Q: The target is a Rieske domain-containing protein from Paenibacillus.

Target sequence: MKEALIGPVRPDSELPLEVSLDGRDYYLLKGAAGARLLVSRRCPHAGQAVEFEDGELACPMHGWAFDPANGACLNVPGKGLAAYPVEERSGQWLALFPEDGALG

Starting minibinder sequence: PSLMERLIEALGERAEREPDKRKKRSYIAIRGVLRDAYREYGNSDDPAERARLRAEMEAVMEVNRELVIAALQ

Co-folded model of the target and the binder:
Amino acid sequence: MKEALIGPVRPDSELPLEVSLDGRDYYLLKGAAGARLLVSRRCPHAGQAVEFEDGELACPMHGWAFDPANGACLNVPGKGLAAYPVEERSGQWLALFPEDGALG
Amino acid sequence: PSLMERLIEALGERAEREPDKRKKRSYIAIRGVLRDAYREYGNSDDPAERARLRAEMEAVMEVNRELVIAALQ
Repeated sequence: MKEALIGPVRPDSELPLEVSLDGRDYYLLKGAAGARLLVSRRCPHAGQAVEFEDGELACPMHGWAFDPANGACLNVPGKGLAAYPVEERSGQWLALFPEDGALG
Repeated sequence: PSLMERLIEALGERAEREPDKRKKRSYIAIRGVLRDAYREYGNSDDPAERARLRAEMEAVMEVNRELVIAALQ
């Protein structure tokens, strides 16, 4: 497991928050029951960048939509955005990534 | 055309006339997934792969049941 610094904790009203880590784009989501979640913006279908519009995470290319609470695809069972847990430590958010295991 | 081909066409036609942006996007997504899976199913000789693709198409239709029914009306 490796950690990546996202930044200082912000109010819930600023979520979803755009995050860039090591040249890759993410959204930080509120998550369920106060557990923050970092999701990749790369759509699992064709790799296009997902955008947050009208209360929904969506791929503009093929219309796949994702639940803003957990990144699960709303149209295709078993699909979703890659998701990573987030911890709060000393006023900062830290993303937790697996050690080099999911380069698919 | 097969029943799946008719559904794929109906989803596309429904997407063109759907005024609600979220529903329109969903019709487009469902059509694309079903069309791609149906094409792969037709091109595969592997029984396990064909079974997986059939299950995928069935799951997509079930999760989107209301929109599928609306497209066929």

A: Everything said here about structures and binding comes from computed predictions rather than measurements.

Q: True or false: leucine in place of Val60, in the binder's third helix, boosts affinity for the target.

A: True, predicted affinity goes up sharply. Val60 only grazes the target's Asn75 and Pro77, and leucine also brushes Val76 in the same loop. Elsewhere, binder Arg25 gains salt bridges to target Glu53 and Asp54, and binder Ile28 settles against target His62, so the benefit may come from better seating of the whole binder. This variant becomes the reference, the best design so far, on which new trials are built and against which they are judged.

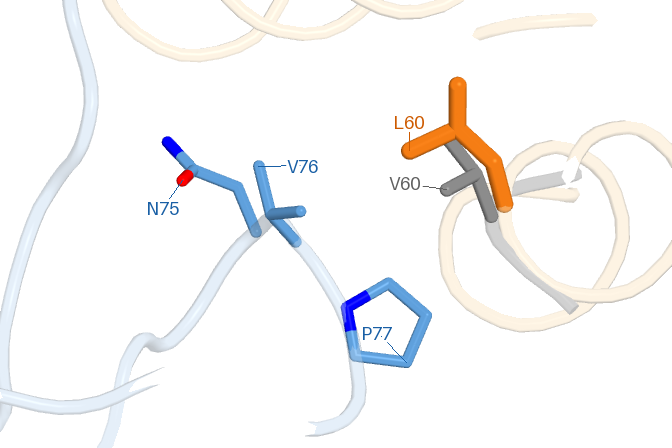
Leucine (orange) in place of binder Val60 (gray), with target Asn75, Val76 and Pro77 in blue. Only one of the repeated predictions is pictured each time, with dashes for its possible hydrogen bonds; some don't hold up in repeat predictions, and the text doesn't count them.

Q: With glycine in place of Glu66, does the binder attach better than before?

A: No, it is predicted to attach less well. Neither residue at this third-helix position keeps in contact with the target, so contacts don't explain the loss. Glycine's flexibility may make the helix less stable.

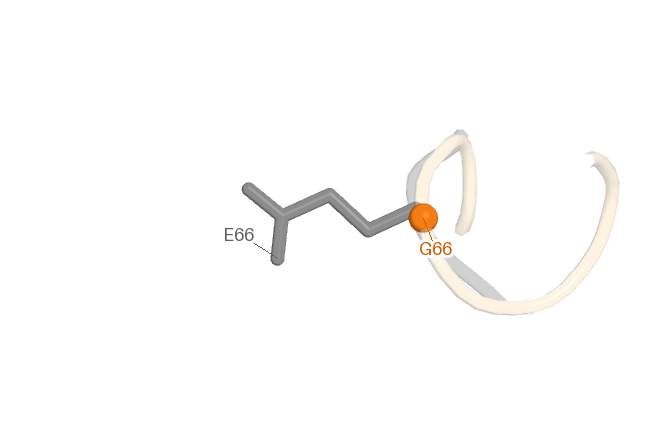
Glycine in place of binder Glu66, with no target residue near enough to show.

Q: If we put isoleucine in place of Arg25, in the second helix, does the binder hold on any differently?

A: Yes, it loses much of its predicted hold. Arg25 forms salt bridges with the target's Glu53, Asp54 and Glu56, and lies against Ala58 and Gly63. With isoleucine, the binder cannot be placed reliably on the target, probably because a short, uncharged side chain has nothing to offer that acidic cluster.

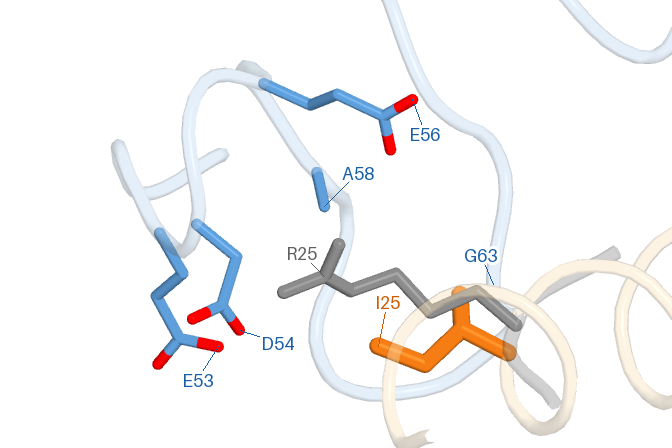
Isoleucine in place of binder Arg25, overlaid on the reference's pose, with target Glu53, Asp54, Glu56, Ala58 and Gly63.

Q: Does leucine in place of Arg25 weaken the interaction?

A: Yes, it greatly weakens the modelled interaction, and again no dependable binding arrangement emerges. Leucine suits a helix better than isoleucine does, which suggests that the trouble is the loss of arginine's contacts rather than a strained helix.

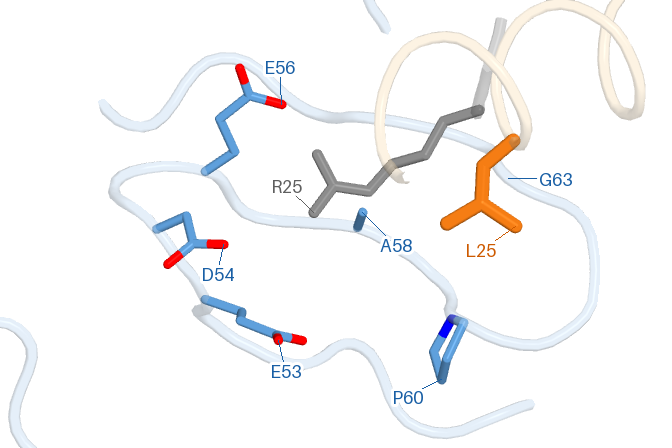
Leucine in place of binder Arg25, with target Glu53, Asp54, Glu56, Ala58, Pro60 and Gly63.

Q: What does valine in place of Ser26 do to affinity?

A: It reduces predicted affinity steeply. From the binder's second helix, Ser26 hydrogen-bonds to the target's Asn75. Valine's side chain cannot make that bond and adds branched bulk. Either could explain why the binder's position on the target becomes uncertain.

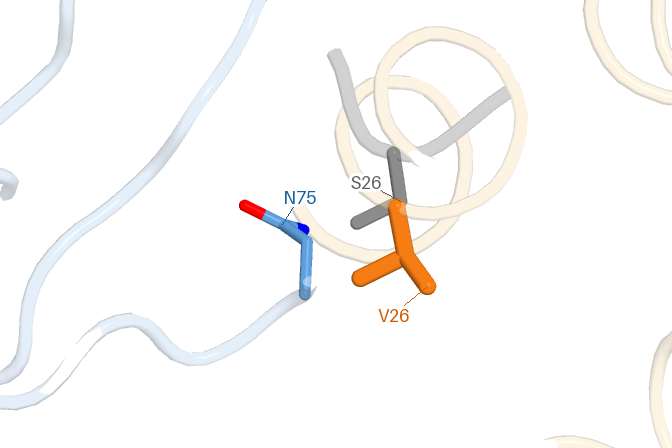
Valine in place of binder Ser26, beside target Asn75.

Q: Does lysine in place of Arg25 reduce the binder's affinity?

A: Yes, computed affinity decreases a great deal. Lysine keeps the positive charge, yet gives no trustworthy bound structure. Charge alone therefore seems insufficient: arginine's longer reach and broad guanidinium group may be needed to engage the target's Glu53, Asp54 and Glu56 together.

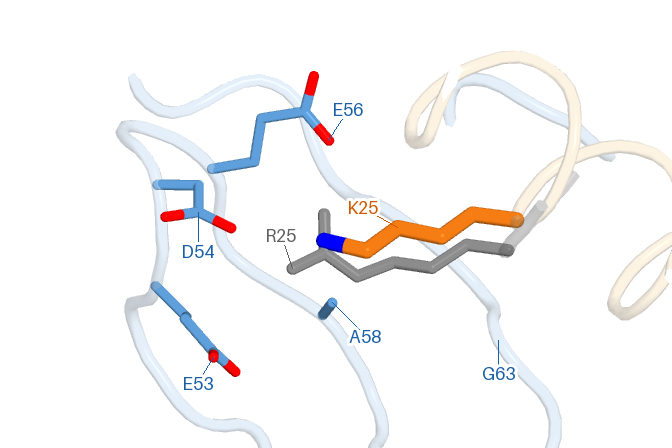
Lysine in place of binder Arg25, with target Glu53, Asp54, Glu56, Ala58 and Gly63.

Q: True or false: lysine in place of Arg22 boosts the binder's affinity.

A: False; predicted affinity goes down. In the reference, this second-helix arginine rests against the target's Asp54 and Glu56, with a hydrogen bond to the backbone of Asp54 and a salt bridge to Glu56. Lysine retains only the packing against Glu56, so the missing polar bonds are the likely cost.

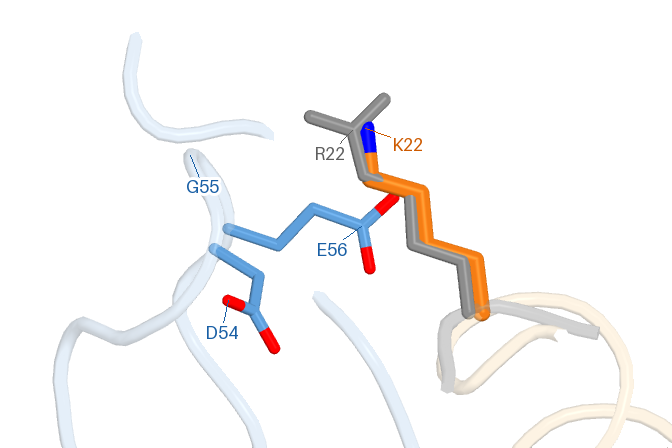
Lysine in place of binder Arg22, with target Asp54, Gly55 and Glu56.

Q: With histidine in place of Leu60, does the binder attach better than before?

A: No, it is expected to attach far less well. Leu60 lightly touches the target's Asn75, Val76 and Pro77, whereas histidine leaves the binding arrangement in doubt. A rigid, polar ring may fit poorly where the aliphatic valine and leucine are both accommodated.

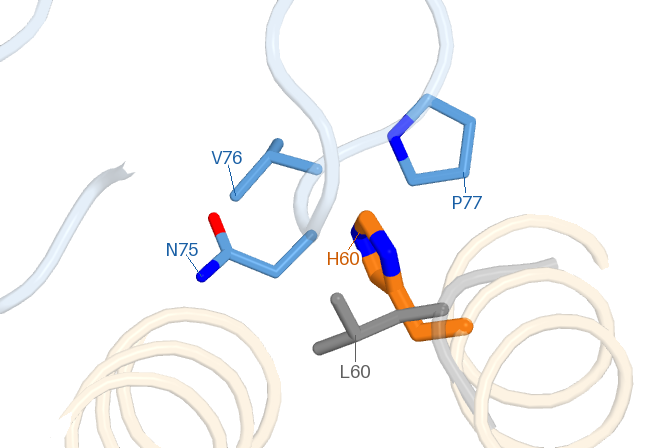
Histidine in place of binder Leu60, with target Asn75, Val76 and Pro77.

Q: If we put phenylalanine in place of Ala29, does the binder hold on any differently?

A: Yes, its modelled hold is far weaker. Ala29, in the second helix, sits against the target's strand at Gly63 and Trp64. The phenylalanine variant finds no convincing fit, presumably because a space that suits a methyl group cannot take a ring.

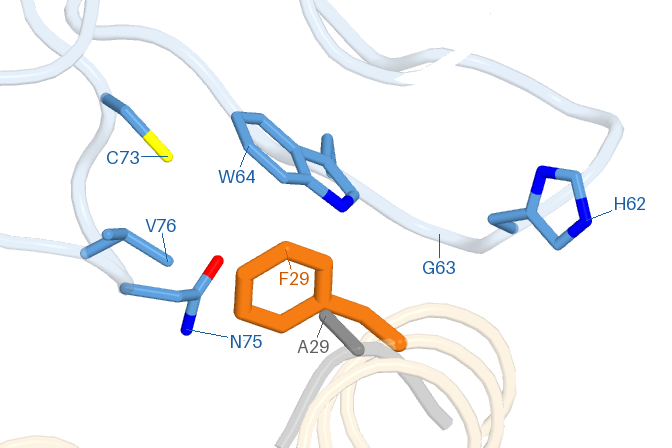
Phenylalanine in place of binder Ala29, with target His62, Gly63, Trp64, Cys73, Asn75 and Val76.

Q: Does glutamate in place of Arg39, further along that helix, weaken the interaction?

A: Yes, the predicted interaction weakens severely. Neither side chain has a lasting contact with the target, so the interface offers no direct explanation. Reversing the charge might disturb the binder's own fold, or make it less attractive to an acidic site.

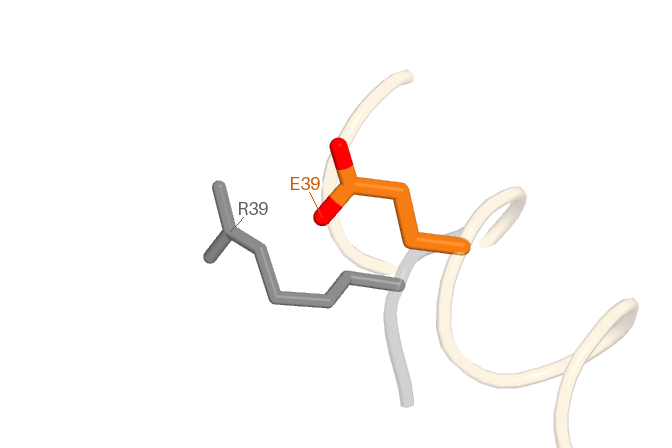
Glutamate in place of binder Arg39, with no target residue close enough to appear.

Q: What does phenylalanine in place of Val63, in the binder's third helix, do to affinity?

A: It raises predicted affinity greatly. Valine rests only on the target's Pro77, while phenylalanine spreads across Leu74, Asn75 and Pro77. Broader coverage of this loop plausibly outweighs the contact lost between binder Val33 and target Val76. The reference now carries both Leu60 and Phe63.

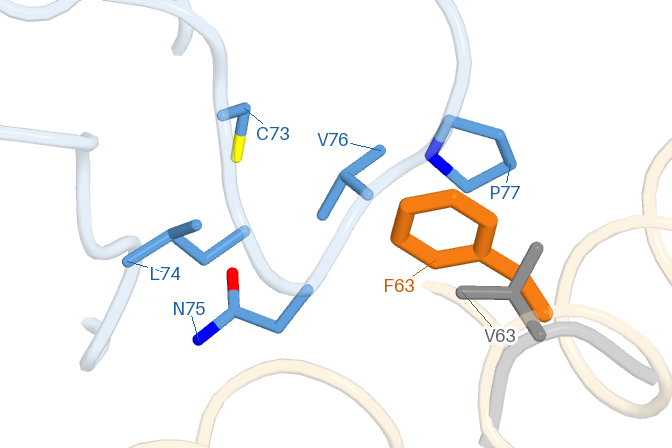
Phenylalanine in place of binder Val63, with the target loop from Cys73 to Pro77.

Q: Does glutamine in place of Lys21 reduce the binder's affinity?

A: No, computed affinity seems steady. Both side chains lean on the target's Asp54 from the second helix, which suggests that this contact does not require a positive charge. With no clear gain, the reference keeps Lys21.

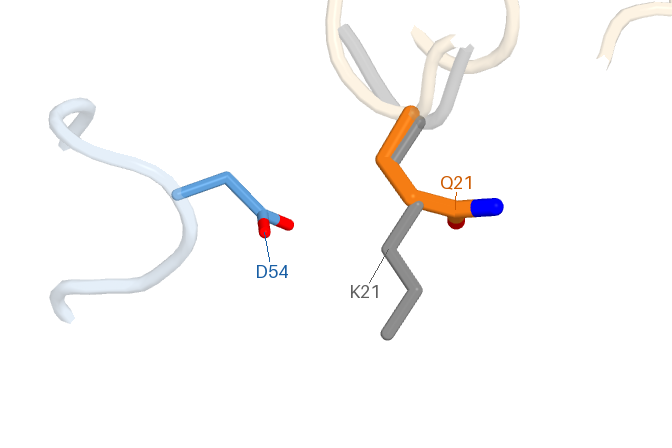
Glutamine in place of binder Lys21, beside target Asp54.

Q: True or false: glutamine in place of Ala29 boosts the binder's affinity.

A: False; predicted affinity goes far down. Alanine's close fit against the target's Gly63 and Trp64 gives way to an ill-defined complex. Glutamine is polar and flexible, unlike phenylalanine, so their similar outcomes point to size as the problem.

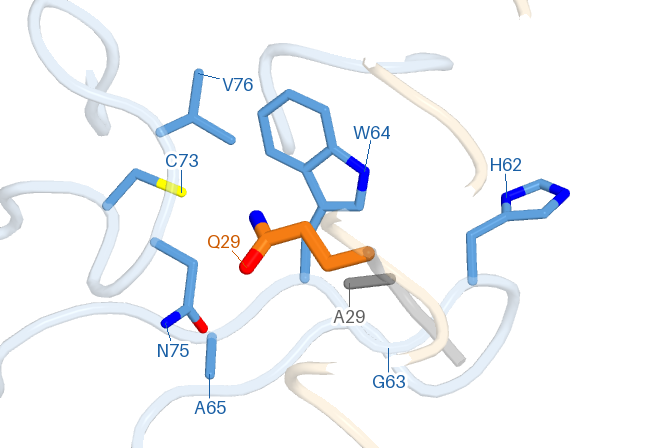
Glutamine in place of binder Ala29, with target residues including Gly63, Trp64 and Asn75.

Q: With asparagine in place of Ile28, does the binder attach better than before?

A: No, it is predicted to attach less well. Ile28, in the second helix, presses against His62 in a target loop, and asparagine only skims it. Binder Ala29 gains contact with target Asn75, but that apparently does not make up for the lost nonpolar packing.

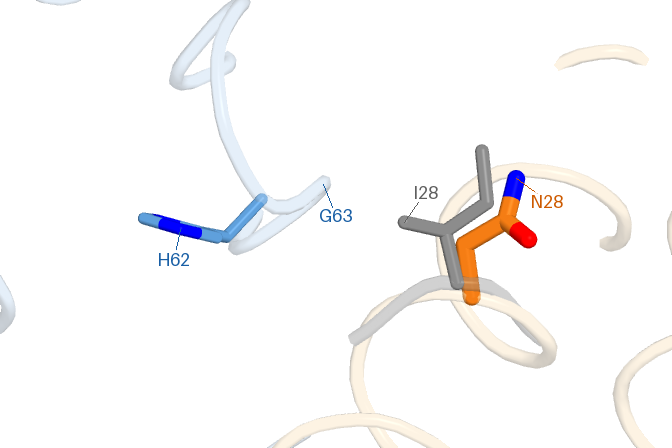
Asparagine in place of binder Ile28, with target His62 and Gly63.

Q: If we put aspartate in place of Ser26, does the binder hold on any differently?

A: Yes, it loses much of its expected hold, even though the hydrogen bond to target Asn75 survives. The salt bridges rearrange: target Asp54 pairs with binder Lys21 instead of Arg25, and binder Arg22 gains a bridge to target Glu56. A negative charge near this acidic surface may unsettle the pairing. Taken with the valine trial, this suggests that the position needs to be small, polar and neutral.

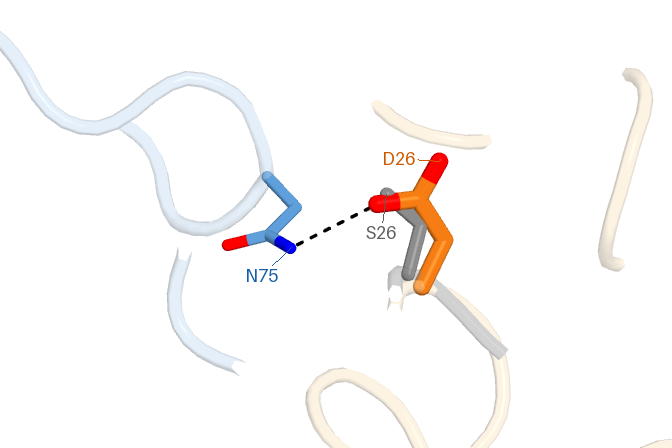
Aspartate in place of binder Ser26, beside target Asn75.

Q: Does tyrosine in place of the binder's Ala29 weaken the interaction?

A: Yes, it weakens the computed interaction drastically. As with phenylalanine and glutamine, there is no reliable placement of the binder. Each of these larger side chains probably keeps the helix from approaching the target's Gly63 and Trp64.

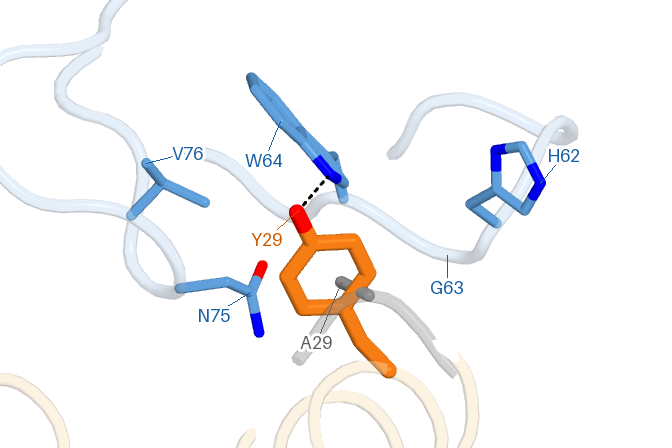
Tyrosine in place of binder Ala29, with target His62, Gly63, Trp64, Asn75 and Val76.

Q: What does leucine in place of Ile28 do to the binder's affinity?

A: It reduces predicted affinity sharply. Isoleucine's packing against target His62 dwindles to a glancing touch, while binder Ala29 again picks up target Asn75. Leucine matches isoleucine in size and is similarly nonpolar, so shape seems to matter. The contacts don't explain why this loss is larger than with asparagine.

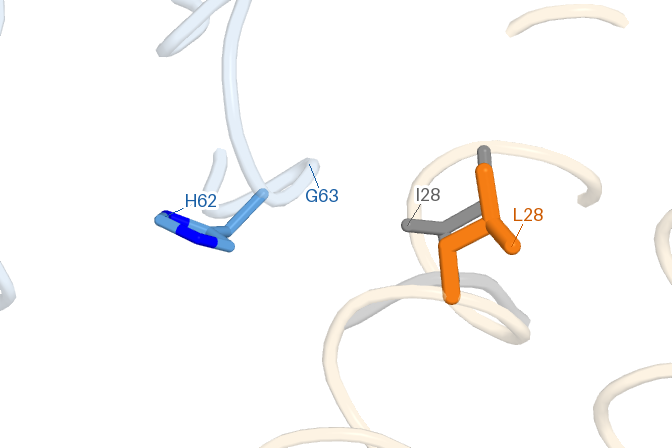
Leucine in place of binder Ile28, with target His62 and Gly63.

Q: Does proline in place of Ile30 reduce the binder's affinity?

A: Yes, modelled affinity decreases greatly. Both residues merely brush target Asn75, but their neighbours change partners. Binder Ser26 loses its hydrogen bond to Asn75, and binder Arg25 and Lys21 lose their respective salt bridge and packing with target Asp54. New salt bridges join Lys21 to target Glu53 and binder Arg22 to target Glu56, and binder Ala29 meets Asn75, evidently without compensating. Proline likely distorts the second helix, which carries all these binder residues.

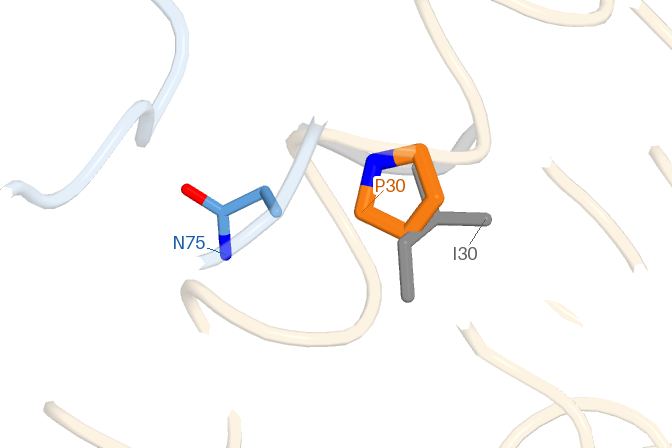
Proline in place of binder Ile30, beside target Asn75.

Q: True or false: tryptophan in place of Phe63 boosts the binder's affinity.

A: False; predicted affinity stays about level. Tryptophan still covers the target's Asn75 and Pro77, and exchanges packing against Leu74 for a hydrogen bond to its backbone. The trade appears even, and the reference keeps Phe63.

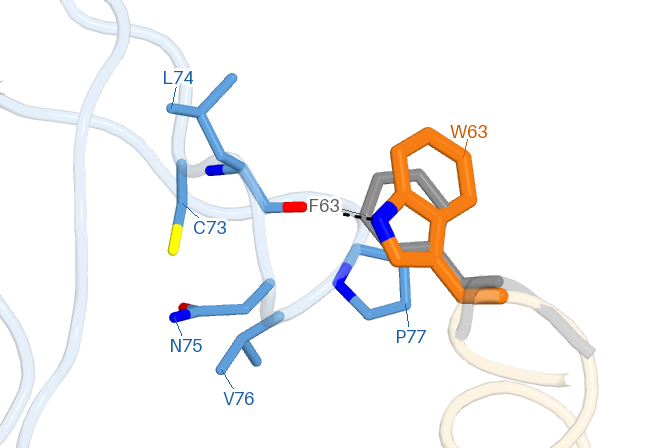
Tryptophan in place of binder Phe63, with the target loop from Cys73 to Pro77.

Q: Which design comes out best overall?

A: The one with leucine in place of Val60 and phenylalanine in place of Val63. With these replacements, it is predicted to bind far better than the starting design.

Final sequence: PSLMERLIEALGERAEREPDKRKKRSYIAIRGVLRDAYREYGNSDDPAERARLRAEMEALMEFNRELVIAALQ

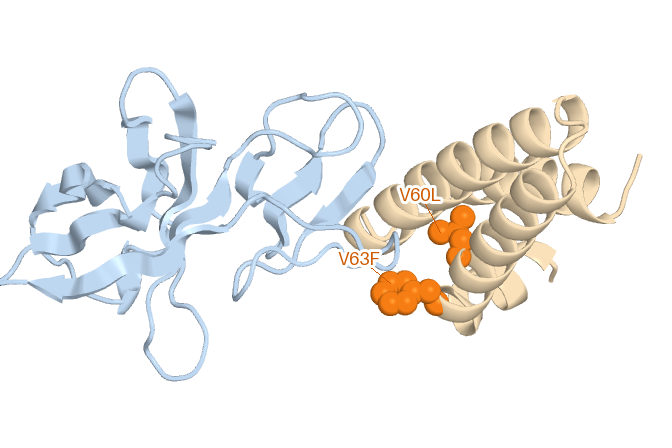
The whole final complex, with the target pale blue, the binder pale orange and the changed side chains, Leu60 and Phe63, as orange spheres.

Q: What does this target want from a binder?

A: The predictions favor arginines facing the target's acidic Glu53, Asp54 and Glu56. Binder Arg25 spans that cluster and Arg22 supports it, and lysine is no adequate substitute for either. Position 21 is more forgiving, accepting lysine or glutamine.

Further along the binder's second helix, they favor a close fit: a small, neutral serine at 26 to hydrogen-bond with target Asn75, isoleucine at 28 against target His62, and alanine at 29 against target Gly63 and Trp64.

The room for larger side chains is on the third helix, opposite the target loop from Leu74 to Pro77. There the predictions favor leucine at binder position 60 and an aromatic residue, phenylalanine or tryptophan, at 63. Binder Val33 also touches target Trp64, and binder Asn64 hydrogen-bonds to the backbone of target Asn75, though no trial tests either.

The predictions disfavor bulk at binder position 29, valine or a negative charge at 26, leucine or asparagine at 28, and histidine at 60. They also count against proline at 30, glycine at 66 and charge reversal at 39, so positions with little or no target contact are not necessarily free to change.